Client: The target is a cysteine dioxygenase from Streptomyces, possibly one domain of it: MNSDSDLQIAGDILEVPHLLQPPREHPATVAEFVGLARSIAADRSQWEHLVQYDATSRWYHRLRTGPGYEVWLLSWVPGQGSGLHDHGRSSGVLTVLEGALTERTERGTRALGAGAQRVFAPGYVHEVVNDALEPAVSLHVYYPGLTEMPMLPRSEPSSAGETPIAHCASVPTTA

The starting design is a 69-residue minibinder: MKYEVKVLDEDGNKLILDFYDDRIELLDEDGNLVETDDVIYYDGFVFDPKDNQVEIYSKDGKTYKFTIQ

In silico complex, binder last:
Amino acid sequence: MNSDSDLQIAGDILEVPHLLQPPREHPATVAEFVGLARSIAADRSQWEHLVQYDATSRWYHRLRTGPGYEVWLLSWVPGQGSGLHDHGRSSGVLTVLEGALTERTERGTRALGAGAQRVFAPGYVHEVVNDALEPAVSLHVYYPGLTEMPMLPRSEPSSAGETPIAHCASVPTTA
Amino acid sequence: MKYEVKVLDEDGNKLILDFYDDRIELLDEDGNLVETDDVIYYDGFVFDPKDNQVEIYSKDGKTYKFTIQ
């Protein structure tokens, strides 16, 4: 079992090296990231063996880092939720791989069953929760990636970029 | 580059949704922008395979529903 491959995204922004992804080749359209998520979802060999469940907090794993995006895999035992949050400057595609999730916003609630894809623009505020009786698994594409922004203040070896730090808590909370 | 999805509106009219990173343009079957509500600046949308639906949330608070063909 490879436990040291689990990167903590919820507050370990230092796992992003000084080498920020260049912004020049952000693969561009929302449709391409919807398609990327569908491609990963359809090929269970890319993710199914990685899935774990954690009764104390949502399990998460960064599956891929590419130019201008990140892909995260999350699991949700019944009752687990993200809390209300946004994603800073990032857009996102949330894809439900197994089970179901409920999204809550100012507009109400929405069930997201397996296969559903929820796309959100920057600054969108929502909460996602598993209020069903079975575990859920979801795939999250963020563009730009939430960890591509360096932390500025102190001994951070962040001489690479001037991009503000994304909301790290938002990434592990989902969507 | 454009990404186009053929849909039916709630009245059964055929339209094309042309997705951009910040907006969706509504086109008729001939590829012309429709006369009214031809652009939706969205804060999000959902593809729901169960009902073959796309639901779009505009920044001005409206919700648009279409059935994917």

Where does it sit?

Consultant: The binder's fifth strand pairs with a target strand through backbone hydrogen bonds to Q117, V119 and A121. Nearby on the target are a helix carrying V30, A31 and V34, and the arginines R107, R110 and R118. All structures and binding effects here are computed, with no experimental test. Each trial mutates the template, meaning the best binder so far.

Client: The first trial is F45K. What does F45 touch?

Consultant: It lies in the pairing strand, resting against the target's V30 and V119 and bonding to V119 through its backbone. Lysine is strongly disfavored by the calculation. No reliable bound structure emerges, probably because a charge is costly to bury between two valines.

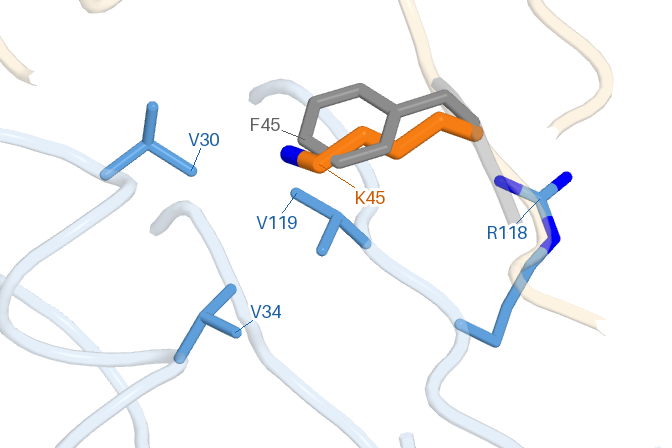
F45K overlaid on the template's pose near V30, V34, R118 and V119, with the old side chain gray, the new one orange and target residues blue. Only one of the repeated predictions is pictured each time, with dashes for its possible hydrogen bonds; the text follows the consensus of the predictions, so the two can differ.

Client: What about F45H, against those same valines?

Consultant: Computed binding drops sharply, and the placement is again uncertain. Histidine keeps a ring, but a smaller, polar one, which seems a poor partner for this greasy surface.

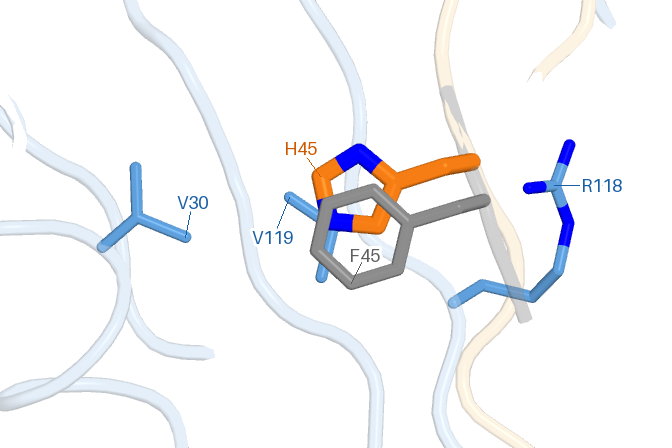
F45H with the target's V30, R118 and V119.

Client: How does F47Y+P49S+E55R fare?

Consultant: F47 contacts the target's V34 and pairs with the Q117 backbone, P49 lies against G115 and A116, and E55 forms a salt bridge with R110. The combination is predicted to diminish binding greatly, leaving no dependable pose. R55 could repel R110, and the other mutations add polarity at nonpolar contacts, but their effects cannot be separated.

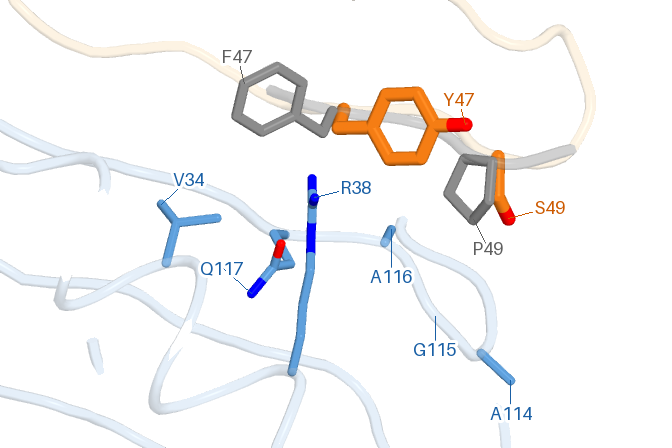
F47Y and P49S overlaid on the template's pose near the target's V34, G115, A116 and Q117.

Client: And F45R, where the ring meets the target's V30 and V119?

Consultant: The calculation disfavors it heavily and cannot place the binder with confidence. Taken with lysine and histidine, this suggests that the position needs a hydrophobic side chain. The starting design remains the template.

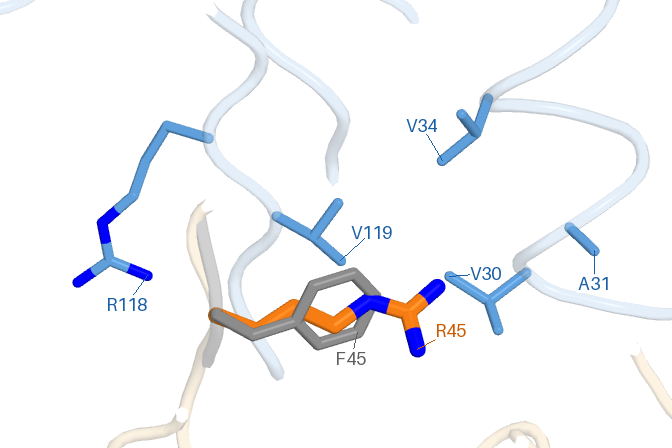
F45R overlaid on the template's pose near the target's V30, V34 and V119.

Client: What happens with Y20L+T63I?

Consultant: Y20, in the second strand, only grazes the target's V30, and T63, in the seventh, grazes R107. Computed binding goes up, so both mutations enter the template. L20 still hardly reaches V30, but I63 settles against R107, and the binder's Y57 and F45 backbone gain hydrogen bonds to the target's R118. Isoleucine may suit the hydrocarbon stem of arginine, though neither mutation is tried alone.

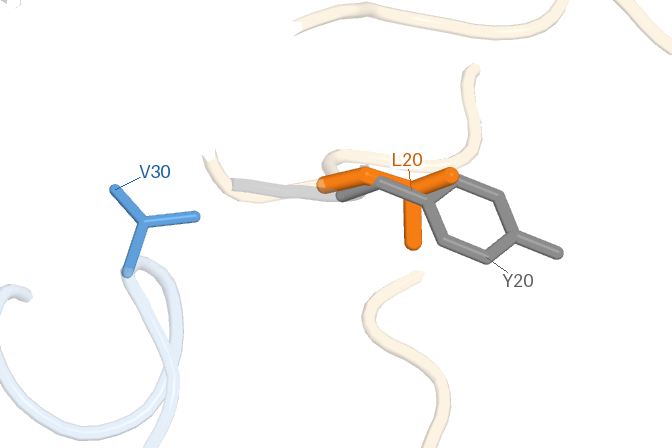
Y20L beside the target's V30.

Client: What does D21N+G44V+V46T do?

Consultant: D21 touches the target's T29 and hydrogen-bonds to the V30 backbone. In the pairing strand, G44 skims the target's R118 to A121 and Y124, while V46 leans on R118. The set is disfavored by the calculation. N21 keeps only the hydrogen bond, V44 contacts the target's R118, F120 and Y124, and T46 bonds to R118. However, the binder's F45 and Y57 lose their bonds to R118, and D48 its salt bridge with R110. The new contacts may displace better ones.

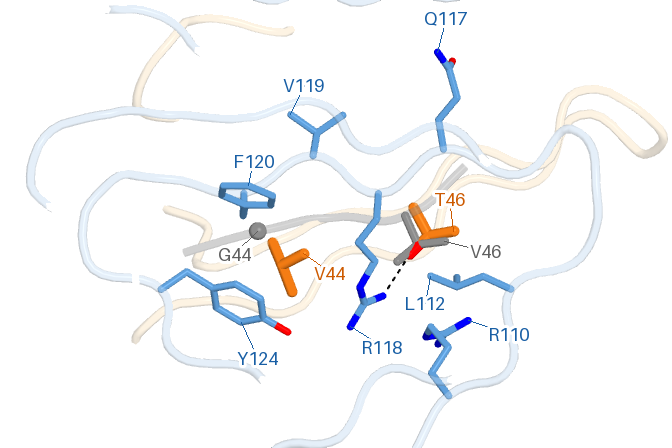
V46T and G44V with the target's R110, R118, F120 and Y124.

Client: How about Y3D+F47L+Y57D?

Consultant: Y3 touches the target's A31, F47 lies against V34 and Q117, and Y57 contacts R107 and R118, hydrogen-bonding to the latter. This trio is predicted to boost binding and is carried forward. D3 hydrogen-bonds to the target's T29, L47 keeps the V34 contact and the backbone pairing, and D57 forms salt bridges with R110 and R118 while still touching R107. An acid among arginines is a plausible source of the gain, but no trial isolates it.

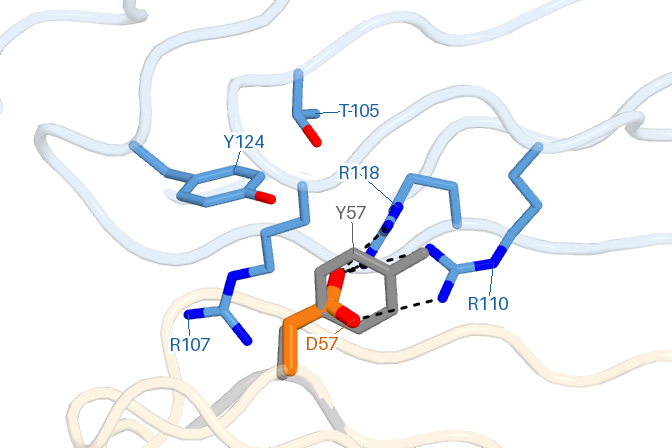
Y57D with the target's R107, R110 and R118.

Client: What does G44V do by itself?

Consultant: The glycine lightly brushes the target from R118 to A121. With valine, computed binding falls steeply. V44 meets the target's R118, F120 and Y124, but the binder's D57 loses its salt bridge to R118, V46 leaves L112 and M1 shifts from V34 to E32. I infer that a branched side chain crowds this spot and disturbs the fit around it.

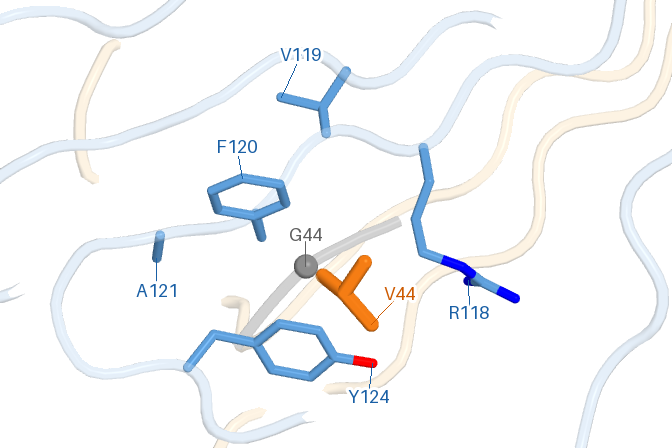
G44V with the target's R118, F120 and Y124.

Client: And V46T alone?

Consultant: V46 now rests on the target's R110, L112 and R118. Computed binding is essentially unchanged, so valine stays. Threonine hydrogen-bonds to both arginines but gives up L112, and the binder's K62 loses a backbone bond to R107. The two side chains are similar in shape, and the polar gains may simply offset the losses.

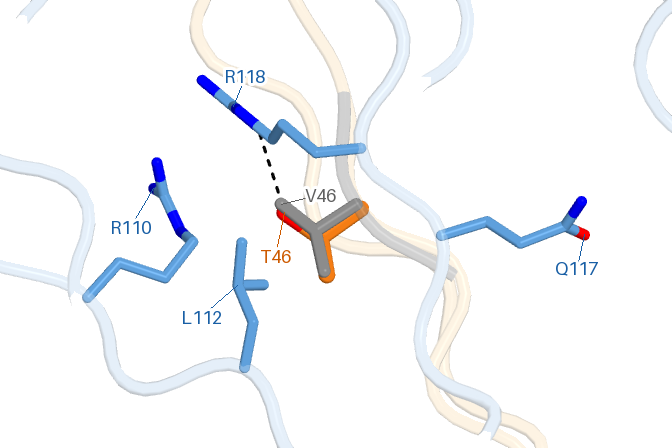
V46T with the target's R110, L112 and R118.

Client: What about M1F, at the binder's N-terminus?

Consultant: M1 lies against A31 and V34 on the target's helix. The calculation has no real preference, and methionine is retained. Phenylalanine keeps those contacts and also reaches the target's R38, while the binder's E55 packs against R110. Extra surface at a chain end may be worth little.

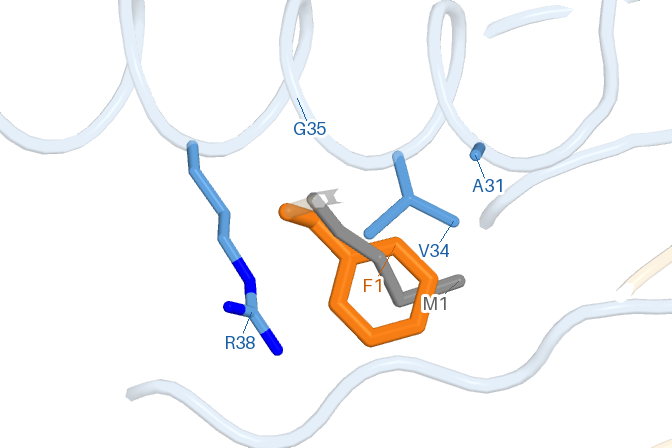
M1F with the target's A31, V34, G35 and R38.

Client: How does D21N+G44V+D48Y come out?

Consultant: D21 bonds to the target's V30 backbone, G44 skims R118 to A121, and D48 has no lasting target contact. Together they are predicted to diminish binding severely, and no trustworthy complex results. G44V could be enough to explain that, given its effect alone, so this says little about the other two.

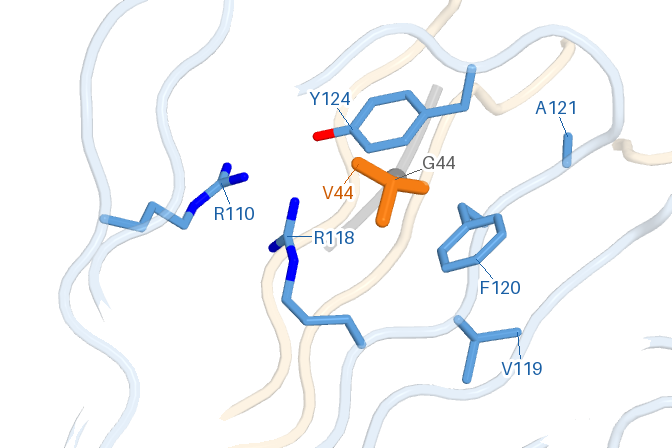
G44V with the target's R110, R118, F120 and Y124.

Client: Then what about D48Y alone, replacing that aspartate with no steady partner?

Consultant: It is favored by the calculation and joins the template. Y48, at the end of the pairing strand, lies against the target's A116, and the binder's L47 regains side-chain contact with Q117, although K62 loses its backbone bond to R107. The ring probably extends the packing along the strand.

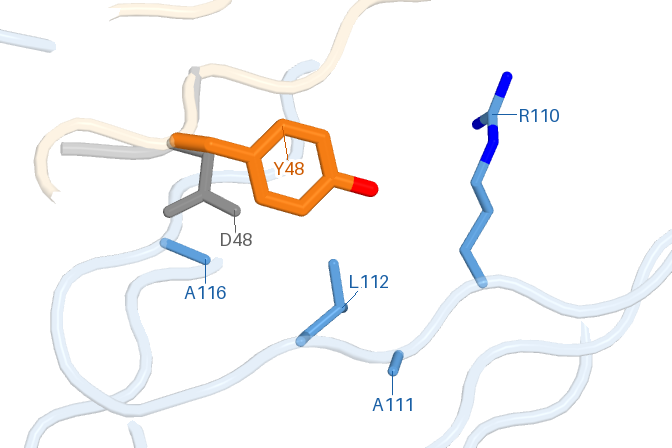
D48Y with the target's R110, A111, L112 and A116.

Client: With Y48 in place, how does G44V fare?

Consultant: G44 still only brushes the target's R118 to A121. Computed binding goes down. Valine again contacts R118, F120 and Y124, and the binder's F19 reaches the target's V30. But the binder's L47, P49 and D57 lose packing against Q117, G115 and R107 respectively, and D3 comes near the target's like-charged E32. Crowding again seems to shift the interface.

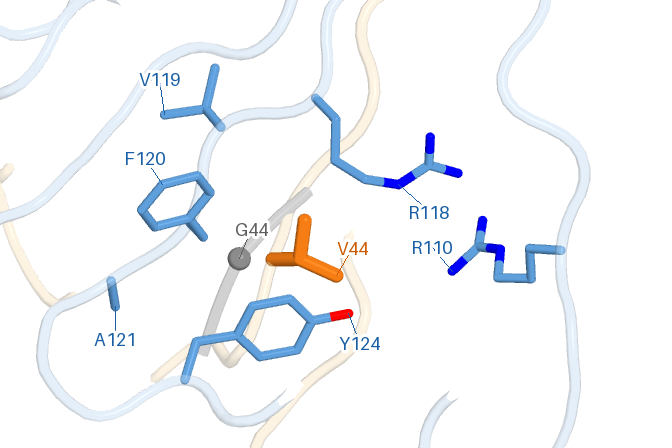
G44V with the target's R118, V119, F120 and Y124.

Client: And D21N+G44V+D51E?

Consultant: D21 now just grazes the target's A28, T29 and V30, G44 is as before, and D51 sits in a loop without a stable target contact. The calculation strongly disfavors the set and yields no convincing pose. Valine at 44 is a likely contributor, but the roles of N21 and E51 are unresolved.

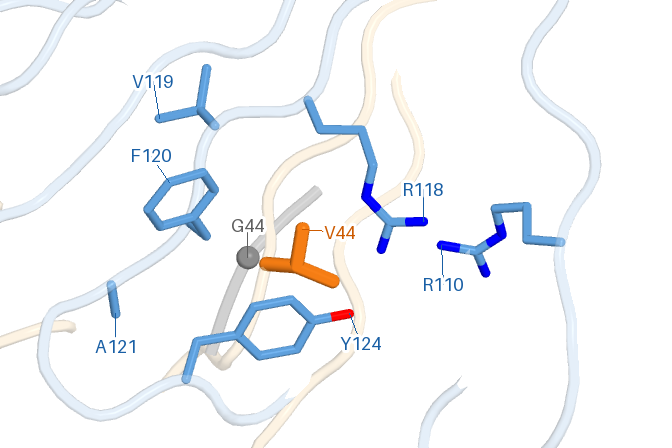
G44V with the target's R118, F120, A121 and Y124.

Client: What does D38G do?

Consultant: The binder's D38 is a loop residue with no consistent target contact. Computed binding holds about level, and the template keeps aspartate. Glycine finds no partner either, as expected for a position away from the interface.

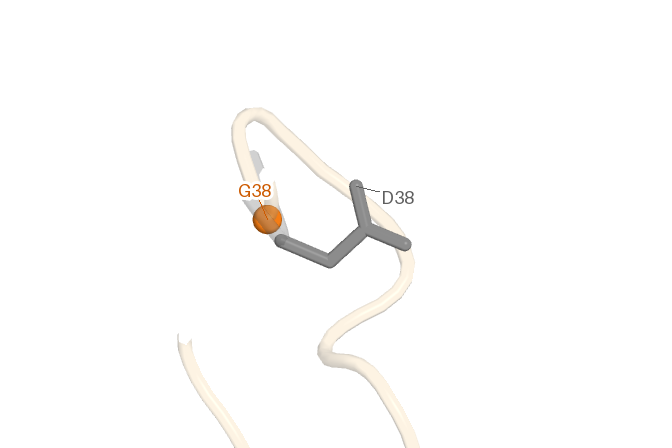
D38G, with no target residue close enough to draw.

Client: And D3N?

Consultant: In this template, D3 only lightly touches the target's T29 and A31. The mutation is predicted to leave binding much the same and is not adopted. Asparagine hydrogen-bonds to T29, but an exposed bond competes with water and may add little.

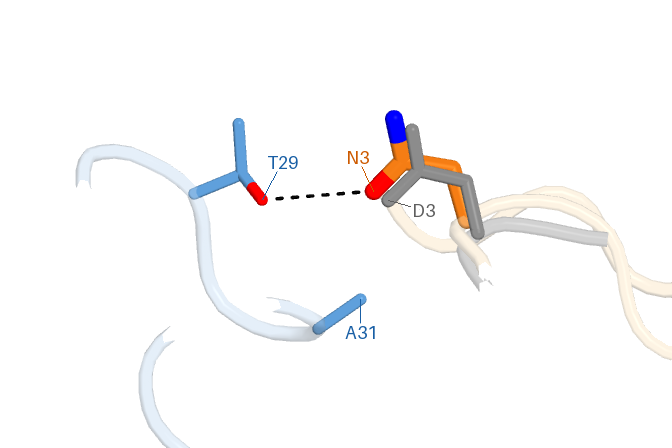
D3N with the target's T29 and A31.

Client: Which design is best overall?

Consultant: The template carrying Y3D+Y20L+F47L+D48Y+Y57D+T63I. Its predicted binding is far better than the starting design's, and its interface is modeled with confidence. The sequence is: MKDEVKVLDEDGNKLILDFLDDRIELLDEDGNLVETDDVIYYDGFVLYPKDNQVEIDSKDGKIYKFTIQ

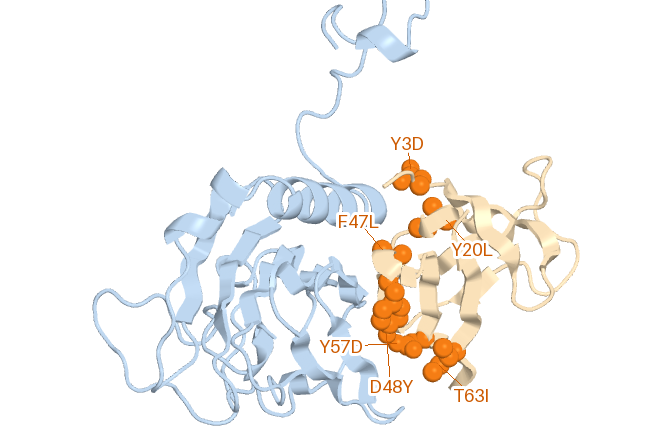
The final complex, with the target pale blue, the binder pale orange and side chains that differ from the start as orange spheres.

Client: So what does this target want from a binder?

Consultant: The predictions favor a paired strand, with binder positions 43, 45 and 47 bonding to the backbone of the target's A121, V119 and Q117. On the side facing the target's helix, they favor hydrophobic residues: phenylalanine at 45 against V30 and V119, and leucine or phenylalanine at 47 against V34. Tyrosine at 48 adds packing on the target's A116, while position 46 accepts valine or threonine.

The best design also meets the target's arginines with acids: D43 pairs with R107, E55 with R110, and D57 with R110 and R118. It has isoleucine at 63 too, though none of these is tested separately. Binder positions 1, 3 and 38 tolerate the single mutations tried there.

The calculations argue against lysine, arginine or histidine at 45, and against valine in place of G44, where extra contacts appear to cost more than they bring. A positive charge facing the arginines also looks risky, though that evidence comes only from a combined trial.